A Minibinder for a DUF756 Domain-Containing Protein, Variant by Variant

The target is a DUF756 domain-containing protein from Amycolatopsis bartoniae, and the sequence used here may be one domain of it. The binder is a 71-residue minibinder.

Target sequence: MLADCASGTGLLQVHAYNSADHSSDPSHYCFKVTGSSGYLRIEVPYAYQIRGDDHTVEATVTINGEDSTVAVAKNSWTGIGEGAGTDPATLVELRASS

Starting binder sequence: DDDDDDEGNLLELRVTFEKDANGKISTVTFTFVYEKGGETKTDSYTYDAKEISNQEAQRRAWEKFKAAAAQ

This is the structural model for those sequences.
């Protein structure tokens, strides 16, 4: 579910630069997984960090037209795309499970 | 079943930025694809990125989606 980043704890968080030149303020998106699992198709360009919650979370990213999955660290930040030192990534899927 | 779709069944979120002739971001559009009443719906909300911050645009878009999905 969508969440306000200020609304509580245990949120999945996604940070994105929005553009290649980092010229605008980064965006912060927050989601609440209610229960044991969750799935969301997404398209967030220039995503660079994901913070996990207590679930097992895998993120699918697209870099230069190729999809790959990233295991998101529980209750911690995981770098993706530029945040991991690679070419920019678009976040295209979030999947949570217990 | 426990799942994460209590406020309308959000299926997809897309965030799209448009740039002006100088390469600066001029608009942001939030697109929500969701299920309500057995139908798949798509709503989009566009904001002037030169007048309000990305964070404020997001806050407004979230409120619009929640209101639409709750009705």
């Amino acid at each position: 579910m969508l969440a306000d980043c200020a609304s509580g704890t245990g949120l999945l968080q996604v940070h994105a630069y929005n553009s290649a030149d980092h010229s605008s303020d980064p965006s912060h998106y927050c989601f609440k997984v209610t229960g044991s699992s969750g799935y969301l198709r997404i398209e967030v360009p220039y995503a660079y960090q994901i913070r996990g919650d207590d679930h097992t979370v895998e993120a699918t990213v697209t870099i230069n037209g190729e999809d790959s999955t990233v295991a998101v660290a529980k209750n911690s930040w995981t770098g993706i795309g530029e945040g991991a030192g690679t070419d920019p990534a678009t976040l295209v899927e979030l999947r949570a499970s217990s | 079943d426990d799942d994460d779709d209590d406020e309308g069944n959000l299926l997809e979120l897309r965030v799209t930025f448009e740039k002006d002739a100088n390469g600066k971001i001029s608009t942001v559009t939030f697109t929500f694809v969701y299920e309500k009443g057995g139908e798949t719906k798509t709503d989009s909300y566009t904001y002037d990125a030169k007048e309000i911050s990305n964070q404020e645009a997001q806050r407004r878009a979230w409120e619009k989606f929640k209101a639409a999905a709750a009705q």

Every structure, contact and outcome below is a prediction model's view of the interface, and nothing here was measured in a lab.

1. The first variant combined D5K, E12S, F17L and I25V. Binder Asp5, on the first helix, had no steady contact with the target. Glu12, on the first strand, lay against target Arg41 and formed a salt bridge with it, though target Glu43, of like charge, was also near. Phe17, on the same strand, rested on target Asn18 and Pro45, while loop residue Ile25 only brushed Asn18, Ser19 and Ser24. Together the four substitutions were expected to leave binding as it was, so the starting binder remained the working design. Ser12 still lay against Arg41 without the salt bridge, Leu17 kept its neighbors and added Tyr46, and Val25 kept a light touch on Asn18 and Ser19. Leucine probably served because it is still greasy.

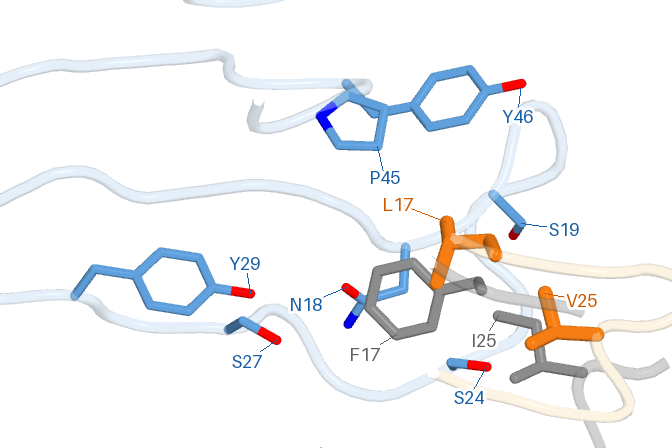
Close-up of F17L and I25V, with the old side chains in gray, the new ones in orange and the target's residues, including Asn18, Ser19, Pro45 and Tyr46, in blue. Dashes in these pictures mark polar contacts in a single prediction; the text follows the consensus of the predictions, so the two can differ.

2. D5S changed helix position 5 alone, where the binder's aspartate made no steady contact with the target. Predicted binding was examined for this variant, and the result was parity with the working design, which stayed unchanged. Ser5 made no steady contact either. A side chain that does not reach the target probably has little direct say in binding, whatever its charge.

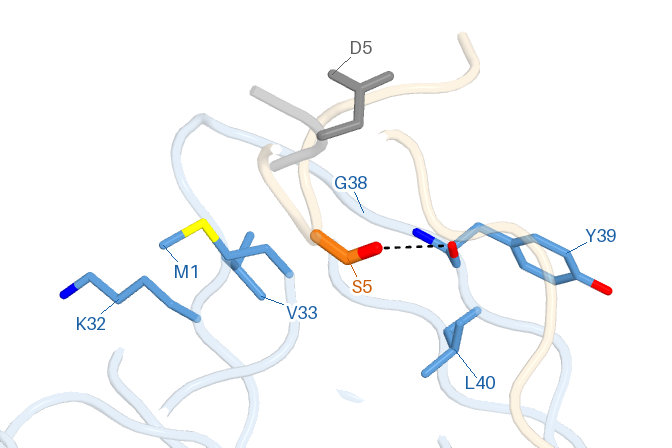
Close-up of D5S, with the old binder laid onto the new pose and target residues Met1, Lys32, Val33, Gly38, Tyr39 and Leu40 drawn.

3. K19F replaced a lysine toward the end of the binder's first strand, where it made only glancing contact with target Ser19. With the working design as the baseline, K19F was predicted to lower affinity for the target by a large margin, and it was not kept. The model could not place Phe19 reliably against the target. So slight a contact in the old design does not explain so large a loss, and the cause stays open.

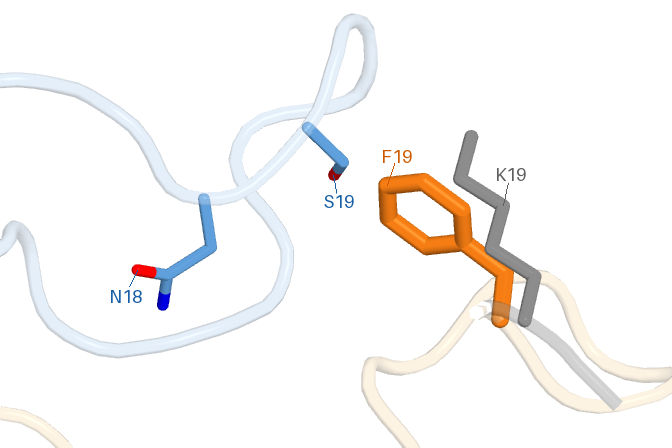
Close-up of K19F, with target residues Asn18 and Ser19 drawn.

4. This variant made four substitutions along the binder's first strand: L11F, E12P, L13F and F17Y. Leu11 paired with target Arg41 through backbone hydrogen bonding. Glu12 lay against Arg41 and held its salt bridge. Leu13 sat on target Phe31 and Ile42 and paired by backbone with Arg41 and Glu43. Phe17 covered Asn18 and Pro45. The set was expected to weaken binding severely, and the working design did not change. None of the four new residues had a placement the model trusted. Proline fits poorly in a strand, which may have contributed, but the four changes cannot be separated.

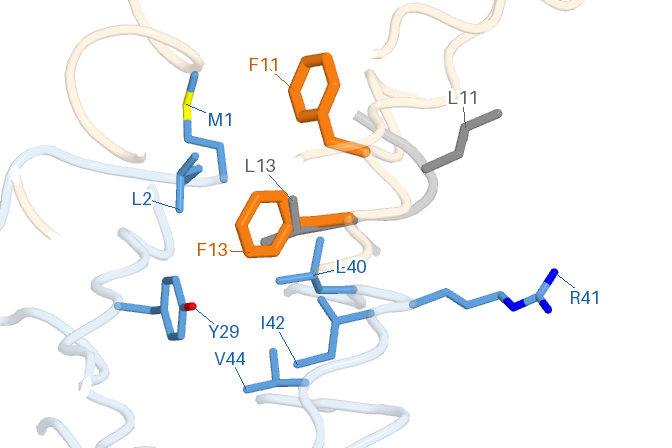
Close-up of L13F and L11F, with target residues Met1, Leu2, Tyr29, Leu40, Arg41, Ile42 and Val44 drawn.

5. L10F altered the residue just before the binder's first strand, a leucine nestled against target Leu2 and Leu40. Binding was again what the model examined, and the predicted result was a clear loss relative to the working design, which was retained. No dependable position emerged for Phe10. Phenylalanine is just as greasy as leucine but bulkier, so size is the likelier problem.

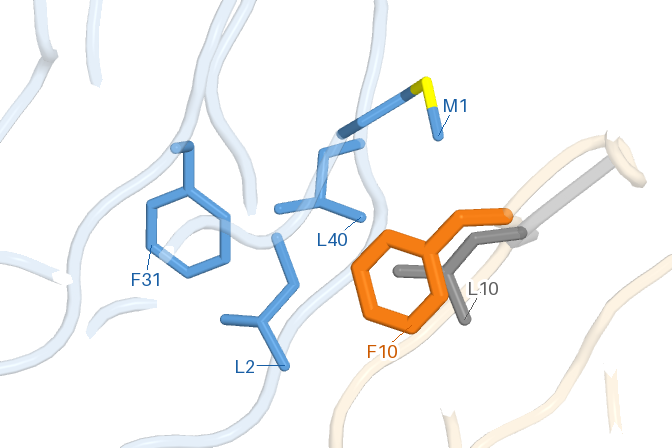
Close-up of L10F, with target residues Met1, Leu2, Phe31 and Leu40 drawn.

6. D3E lengthened an acidic side chain in the binder's N-terminal loop. Asp3 had used its backbone to hydrogen bond to target Thr34. Against the working design, D3E was predicted to keep affinity at baseline, and it was not carried forward. The contacts did move: Glu3 paired by backbone with target Tyr39 and lay against it, and binder Asp1 came to rest on target Arg95. The negative charge was the same before and after, which may be why so little changed overall.

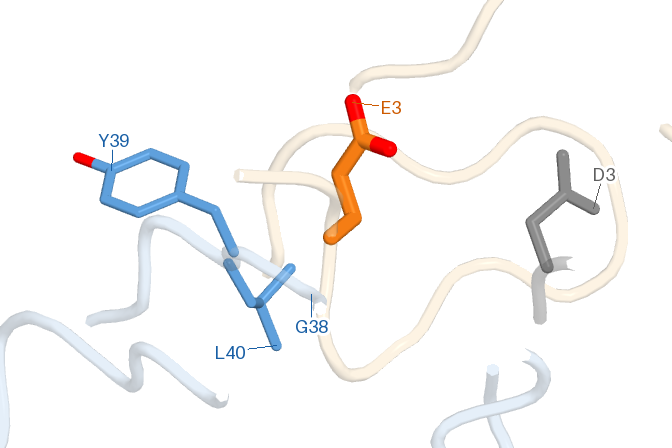
Close-up of D3E, with the old binder laid onto the new pose and target residues Gly38, Tyr39 and Leu40 drawn.

7. L11F and V15F put two phenylalanines on the binder's first strand. Leu11 was paired by backbone with target Arg41. Val15 was paired the same way with target Glu43, and its side chain covered target Tyr29. The pair was expected to weaken binding plainly, so the working design stood. Neither new ring was placed with any certainty. Added bulk on a strand lying close to the target is a reasonable suspect, though this variant cannot say which ring mattered more.

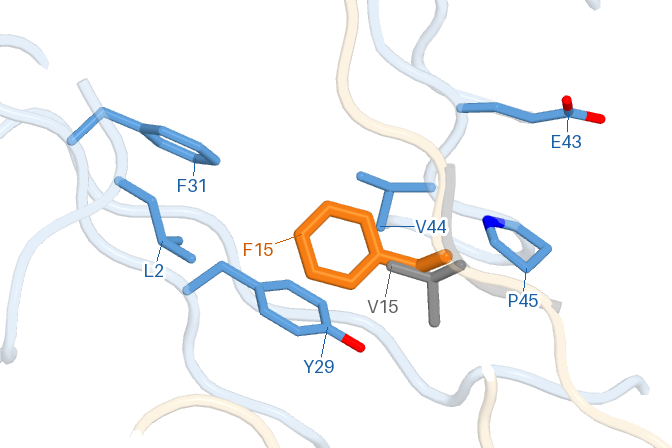
Close-up of V15F, with target residues Leu2, Tyr29, Phe31, Glu43, Val44 and Pro45 drawn.

8. E7V changed a glutamate on the binder's first helix that leaned on target Met1. Predicted binding for this variant came out level with the working design, which was kept as it was. Val7 had no lasting contact with the target. Since losing the touch on Met1 cost nothing visible, that contact was probably a minor one.

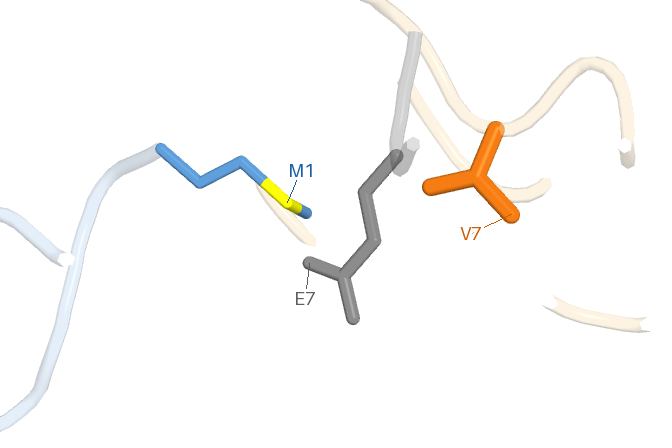
Close-up of E7V, with target residue Met1 drawn.

9. Q58S shortened a side chain on the binder's second helix. Gln58 hydrogen bonded through its side chain to the backbone of target His28 and also lay on target Tyr29. Taking the working design as the baseline, Q58S was predicted to lower affinity clearly, and it was set aside. The model gave no trustworthy placement for Ser58. Serine is polar too, but much shorter, and it probably cannot cover the same ground.

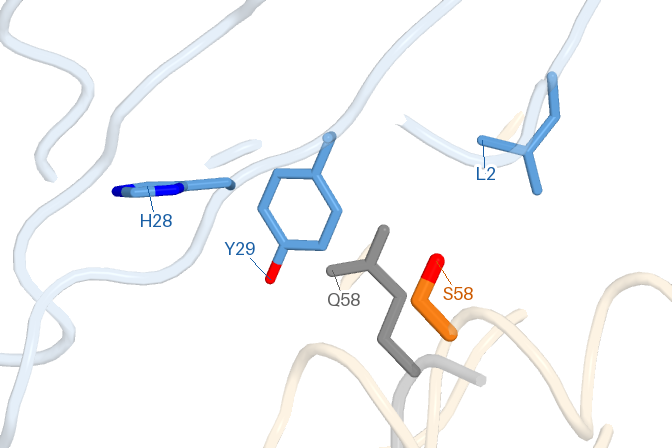
Close-up of Q58S, with target residues Leu2, His28 and Tyr29 drawn.

10. E12R reversed the charge at binder position 12, where glutamate lay against target Arg41 in a salt bridge, with target Glu43 close by. This substitution was expected to weaken binding plainly, and the working design held its place. Arg12 could not be positioned reliably. The likeliest reason is repulsion between two positive charges, since the uncharged Ser12 of the first variant, tested in company, had come at no predicted cost.

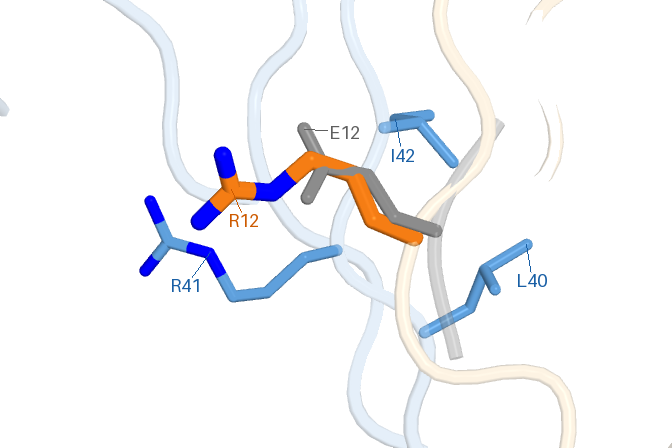
Close-up of E12R, with target residues Leu40, Arg41 and Ile42 drawn.

11. L10M and L13E were made together. Binder Leu10 touched target Leu2 and Leu40, while Leu13 sat on Phe31 and Ile42 and paired by backbone with Arg41 and Glu43. Binding was examined for the double variant, and the prediction was a large loss relative to the working design, which was retained. Neither new side chain had a dependable placement. A charged glutamate is a poor match for greasy Phe31 and Ile42, so L13E is the more suspicious change, but the two were not tested apart.

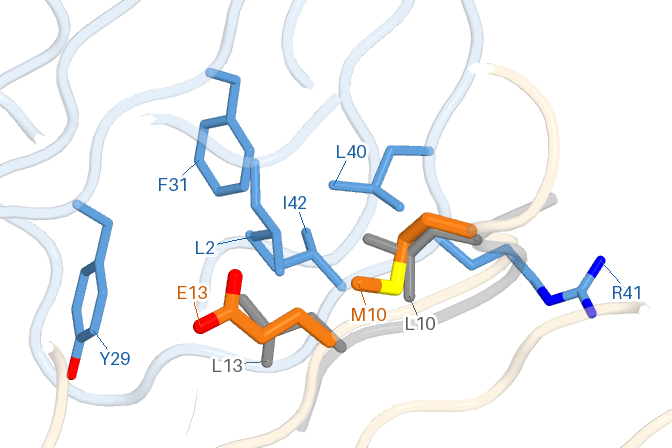
Close-up of L13E and L10M, with the variant laid onto the earlier design's pose and target residues Leu2, Tyr29, Phe31, Leu40, Arg41 and Ile42 drawn.

12. D2F placed an aromatic ring in the binder's N-terminal loop, where Asp2 had only grazed target Thr34. With the working design as the baseline, D2F was predicted to raise affinity for the target clearly. It became part of the new working design. Phe2 showed no steady contact with the target in this model, so the listed contacts do not explain the gain.

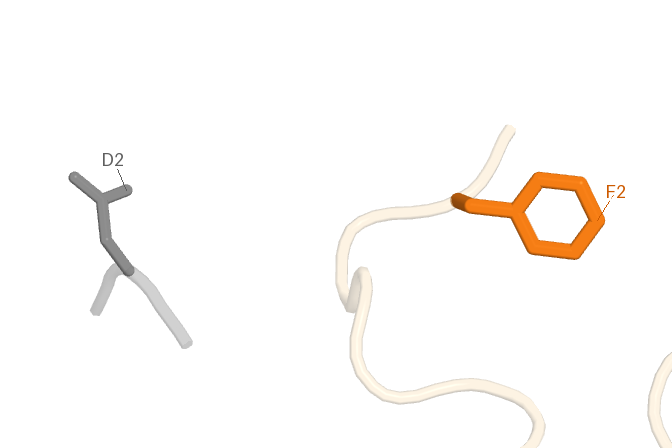
Close-up of D2F, with the old binder laid onto the new pose and no target residue close enough to be drawn.

13. D1S and F17V were added to that design. Asp1 had no steady contact with the target, and Phe17 rested on Asn18 and Pro45. Together they were expected to improve binding plainly, and both were carried forward. Ser1 paired by backbone with target Thr34 and Ser37, while Val17 kept only Asn18. Elsewhere, binder Val15 reached Pro45, Lys24 reached Ala20 and Asn54 settled on Ser27. In exchange, Leu10 left Leu2, Leu13 left Ile42, and Asn54 lost a hydrogen bond to Ser24. The new pairing at the N-terminus may have helped, but the two substitutions were not separated.

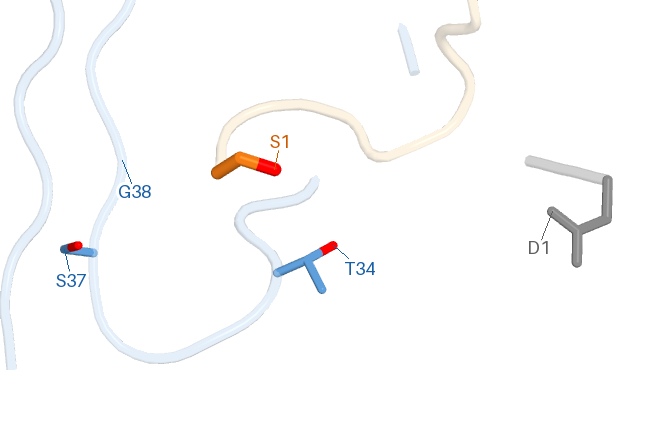
Close-up of D1S, with the old binder laid onto the new pose and target residues Thr34, Ser37 and Gly38 drawn.

14. D3N removed a negative charge from the binder's N-terminal loop. In the working design Asp3 made only slight contact with target Met1. Examined for binding, this variant was predicted to be on par with the working design, so Asp3 stayed. Asn3 touched Met1 and Thr34 lightly, and binder Lys24 gained a side-chain hydrogen bond to the backbone of target Ala20. Contacts this light fit an unchanged prediction.

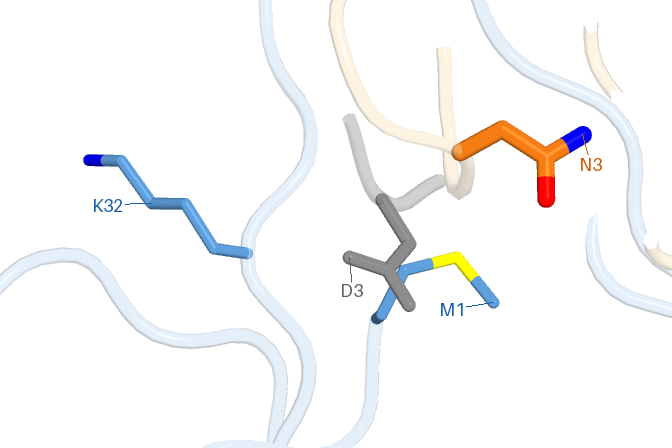
Close-up of D3N, with target residues Met1 and Lys32 drawn.

15. D3N appeared again, now with E12L, F30L and E35K. Asp3 grazed target Met1, Glu12 lay against Arg41, Phe30 on the second strand covered Tyr29, and Glu35 on that strand had no steady contact. Relative to the working design, the set was predicted to raise affinity clearly, and all four were carried forward. Asn3 now hydrogen bonded to the backbone of target Leu2 and Lys32, paired by backbone with Lys32, and lay on Leu2. Leu12 covered both Arg41 and Ile42, a greasy match for the isoleucine that may have helped. Leu30 and Lys35 made no steady contact. Elsewhere, binder Arg14 formed a salt bridge with Glu43, Val17 reached Tyr46 and Gln58 reached Met1, while Leu10 lost Leu40. D3N alone had changed little, but the gain cannot be assigned to any one of the others.

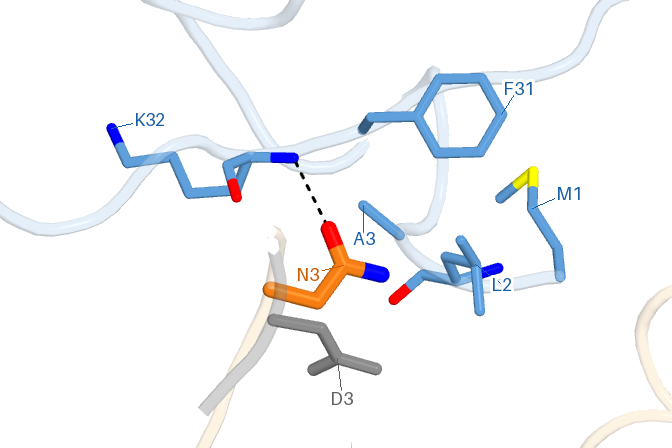
Close-up of D3N in the four-substitution variant, with target residues Met1, Leu2, Ala3, Phe31 and Lys32 drawn.

16. S1H, F2Y, K24V and I25Y changed two loops of the binder. Ser1 hydrogen bonded with target Thr34 and Ser37. Phe2 now sat among target Leu12, Phe31, Val33, Gly38, Tyr39, Leu40 and Leu94. Lys24 touched Ala20, and Ile25 lay on Asn18 and Ser19. The set was expected to weaken binding severely, and the working design was left alone. The whole pose shifted: His1, Tyr2 and Val24 lost steady contact, Asn3 lost its hold on Leu2 and Lys32, and only Tyr25 kept its neighbors. Tyrosine's added polar group may suit that greasy pocket poorly, but the changes came together.

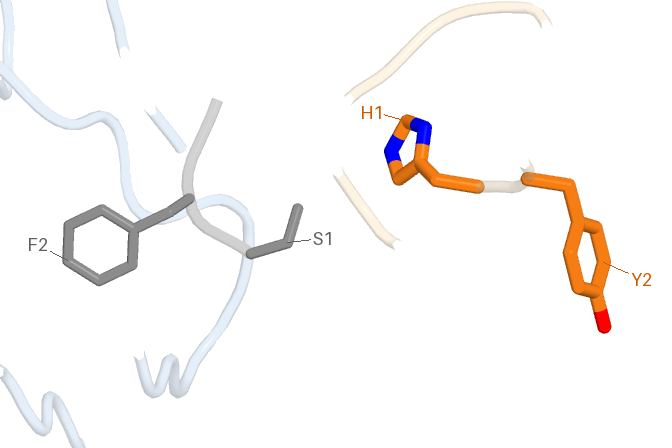
Close-up of F2Y and S1H, with the old binder laid onto the new pose and no target residue close enough to be drawn.

17. L11K and I25V were paired. Binder Leu11 by now made only faint contact with target Arg41, and Ile25 rested on Asn18 and Ser19. Binding was examined for the pair, and the predicted result was parity with the working design, which did not change. Lys11 met Arg41 just as faintly, and Val25 kept both neighbors. Valine is slightly smaller than isoleucine but equally greasy, which fits the preserved contact.

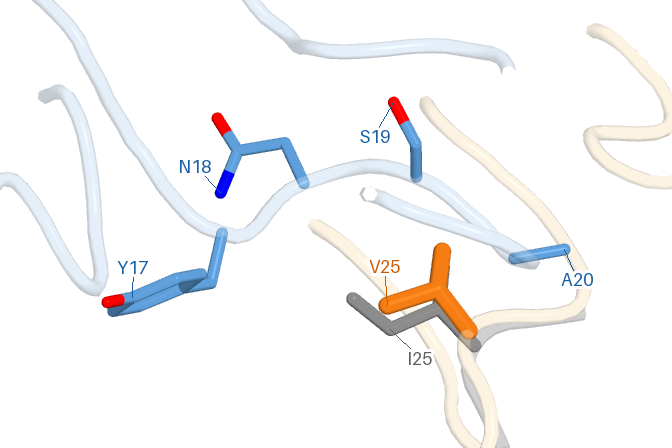
Close-up of I25V, with target residues Tyr17, Asn18, Ser19 and Ala20 drawn.

18. L11I swapped one greasy side chain for another of the same size at binder position 11, where leucine just reached target Arg41. Measured against the working design, L11I was predicted to keep affinity at baseline, and it was not carried forward. Ile11 met Arg41 as lightly as before. So modest a change at so light a contact would be expected to matter little.

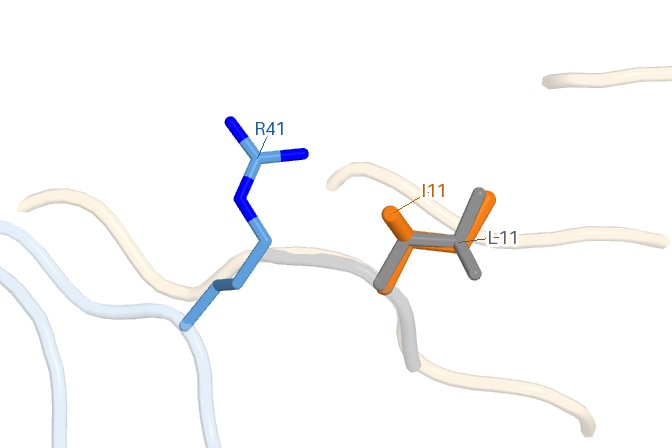
Close-up of L11I, with target residue Arg41 drawn.

The overall best was therefore the design from the fifteenth variant, which carries D1S, D2F, D3N, E12L, F17V, F30L and E35K. It was predicted to bind far better than the starting binder, through an interface the model placed with confidence.

Final binder sequence: SFNDDDEGNLLLLRVTVEKDANGKISTVTLTFVYKKGGETKTDSYTYDAKEISNQEAQRRAWEKFKAAAAQ

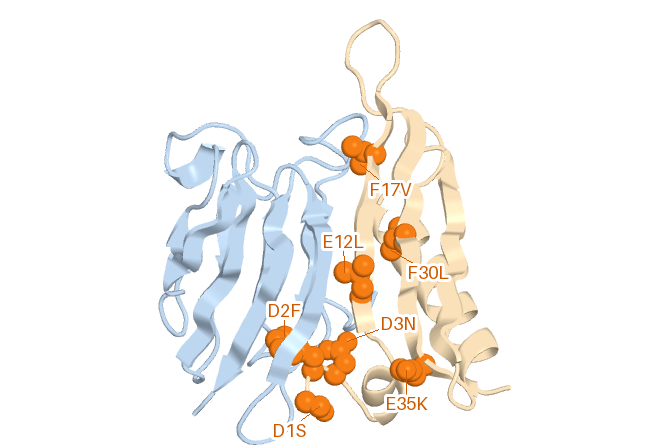
The whole final complex, with the target in pale blue, the binder in pale orange and the side chains that differ from the start shown as orange spheres.

What do the predictions favor against this target? At the binder's N-terminus, they favor a small polar residue at position 1, a greasy aromatic at 2 and asparagine at 3. In the final model, Phe2 fills a pocket lined by target Leu12, Phe31, Val33, Leu40 and Leu94, while Ser1 and Asn3 hydrogen bond beside it. Only D2F was seen to help by itself.

The first strand carries much of the rest. Position 10 favors leucine over phenylalanine. Leu13 and Val15 face greasy parts of the target and pair with its backbone, and the variants that put phenylalanine or glutamate at 13, or phenylalanine at 15, all lost, though always alongside other changes. Position 12, beside target Arg41, should not be positively charged; leucine there was part of a gain. Position 17 accepted leucine and valine in mixed variants. Position 11 tolerated isoleucine, and lysine when paired with I25V, so it offers little to work with. Phenylalanine at 19 is best avoided, even though the contacts do not say why.

On the second helix, position 58 favors a side chain long enough to reach His28 and Tyr29, as glutamine does and serine apparently does not. Asn54 and Trp62 also make contacts in the final model, but neither was varied, so their importance is untested. At loop position 25, valine did as well as isoleucine. Positions 5 and 7 can change with little predicted effect.

The broad pattern is to fill the greasy pocket near the N-terminus, keep modest greasy side chains on the first strand, keep positive charge away from Arg41, and be wary of extra bulk where the strand already lies close to the target.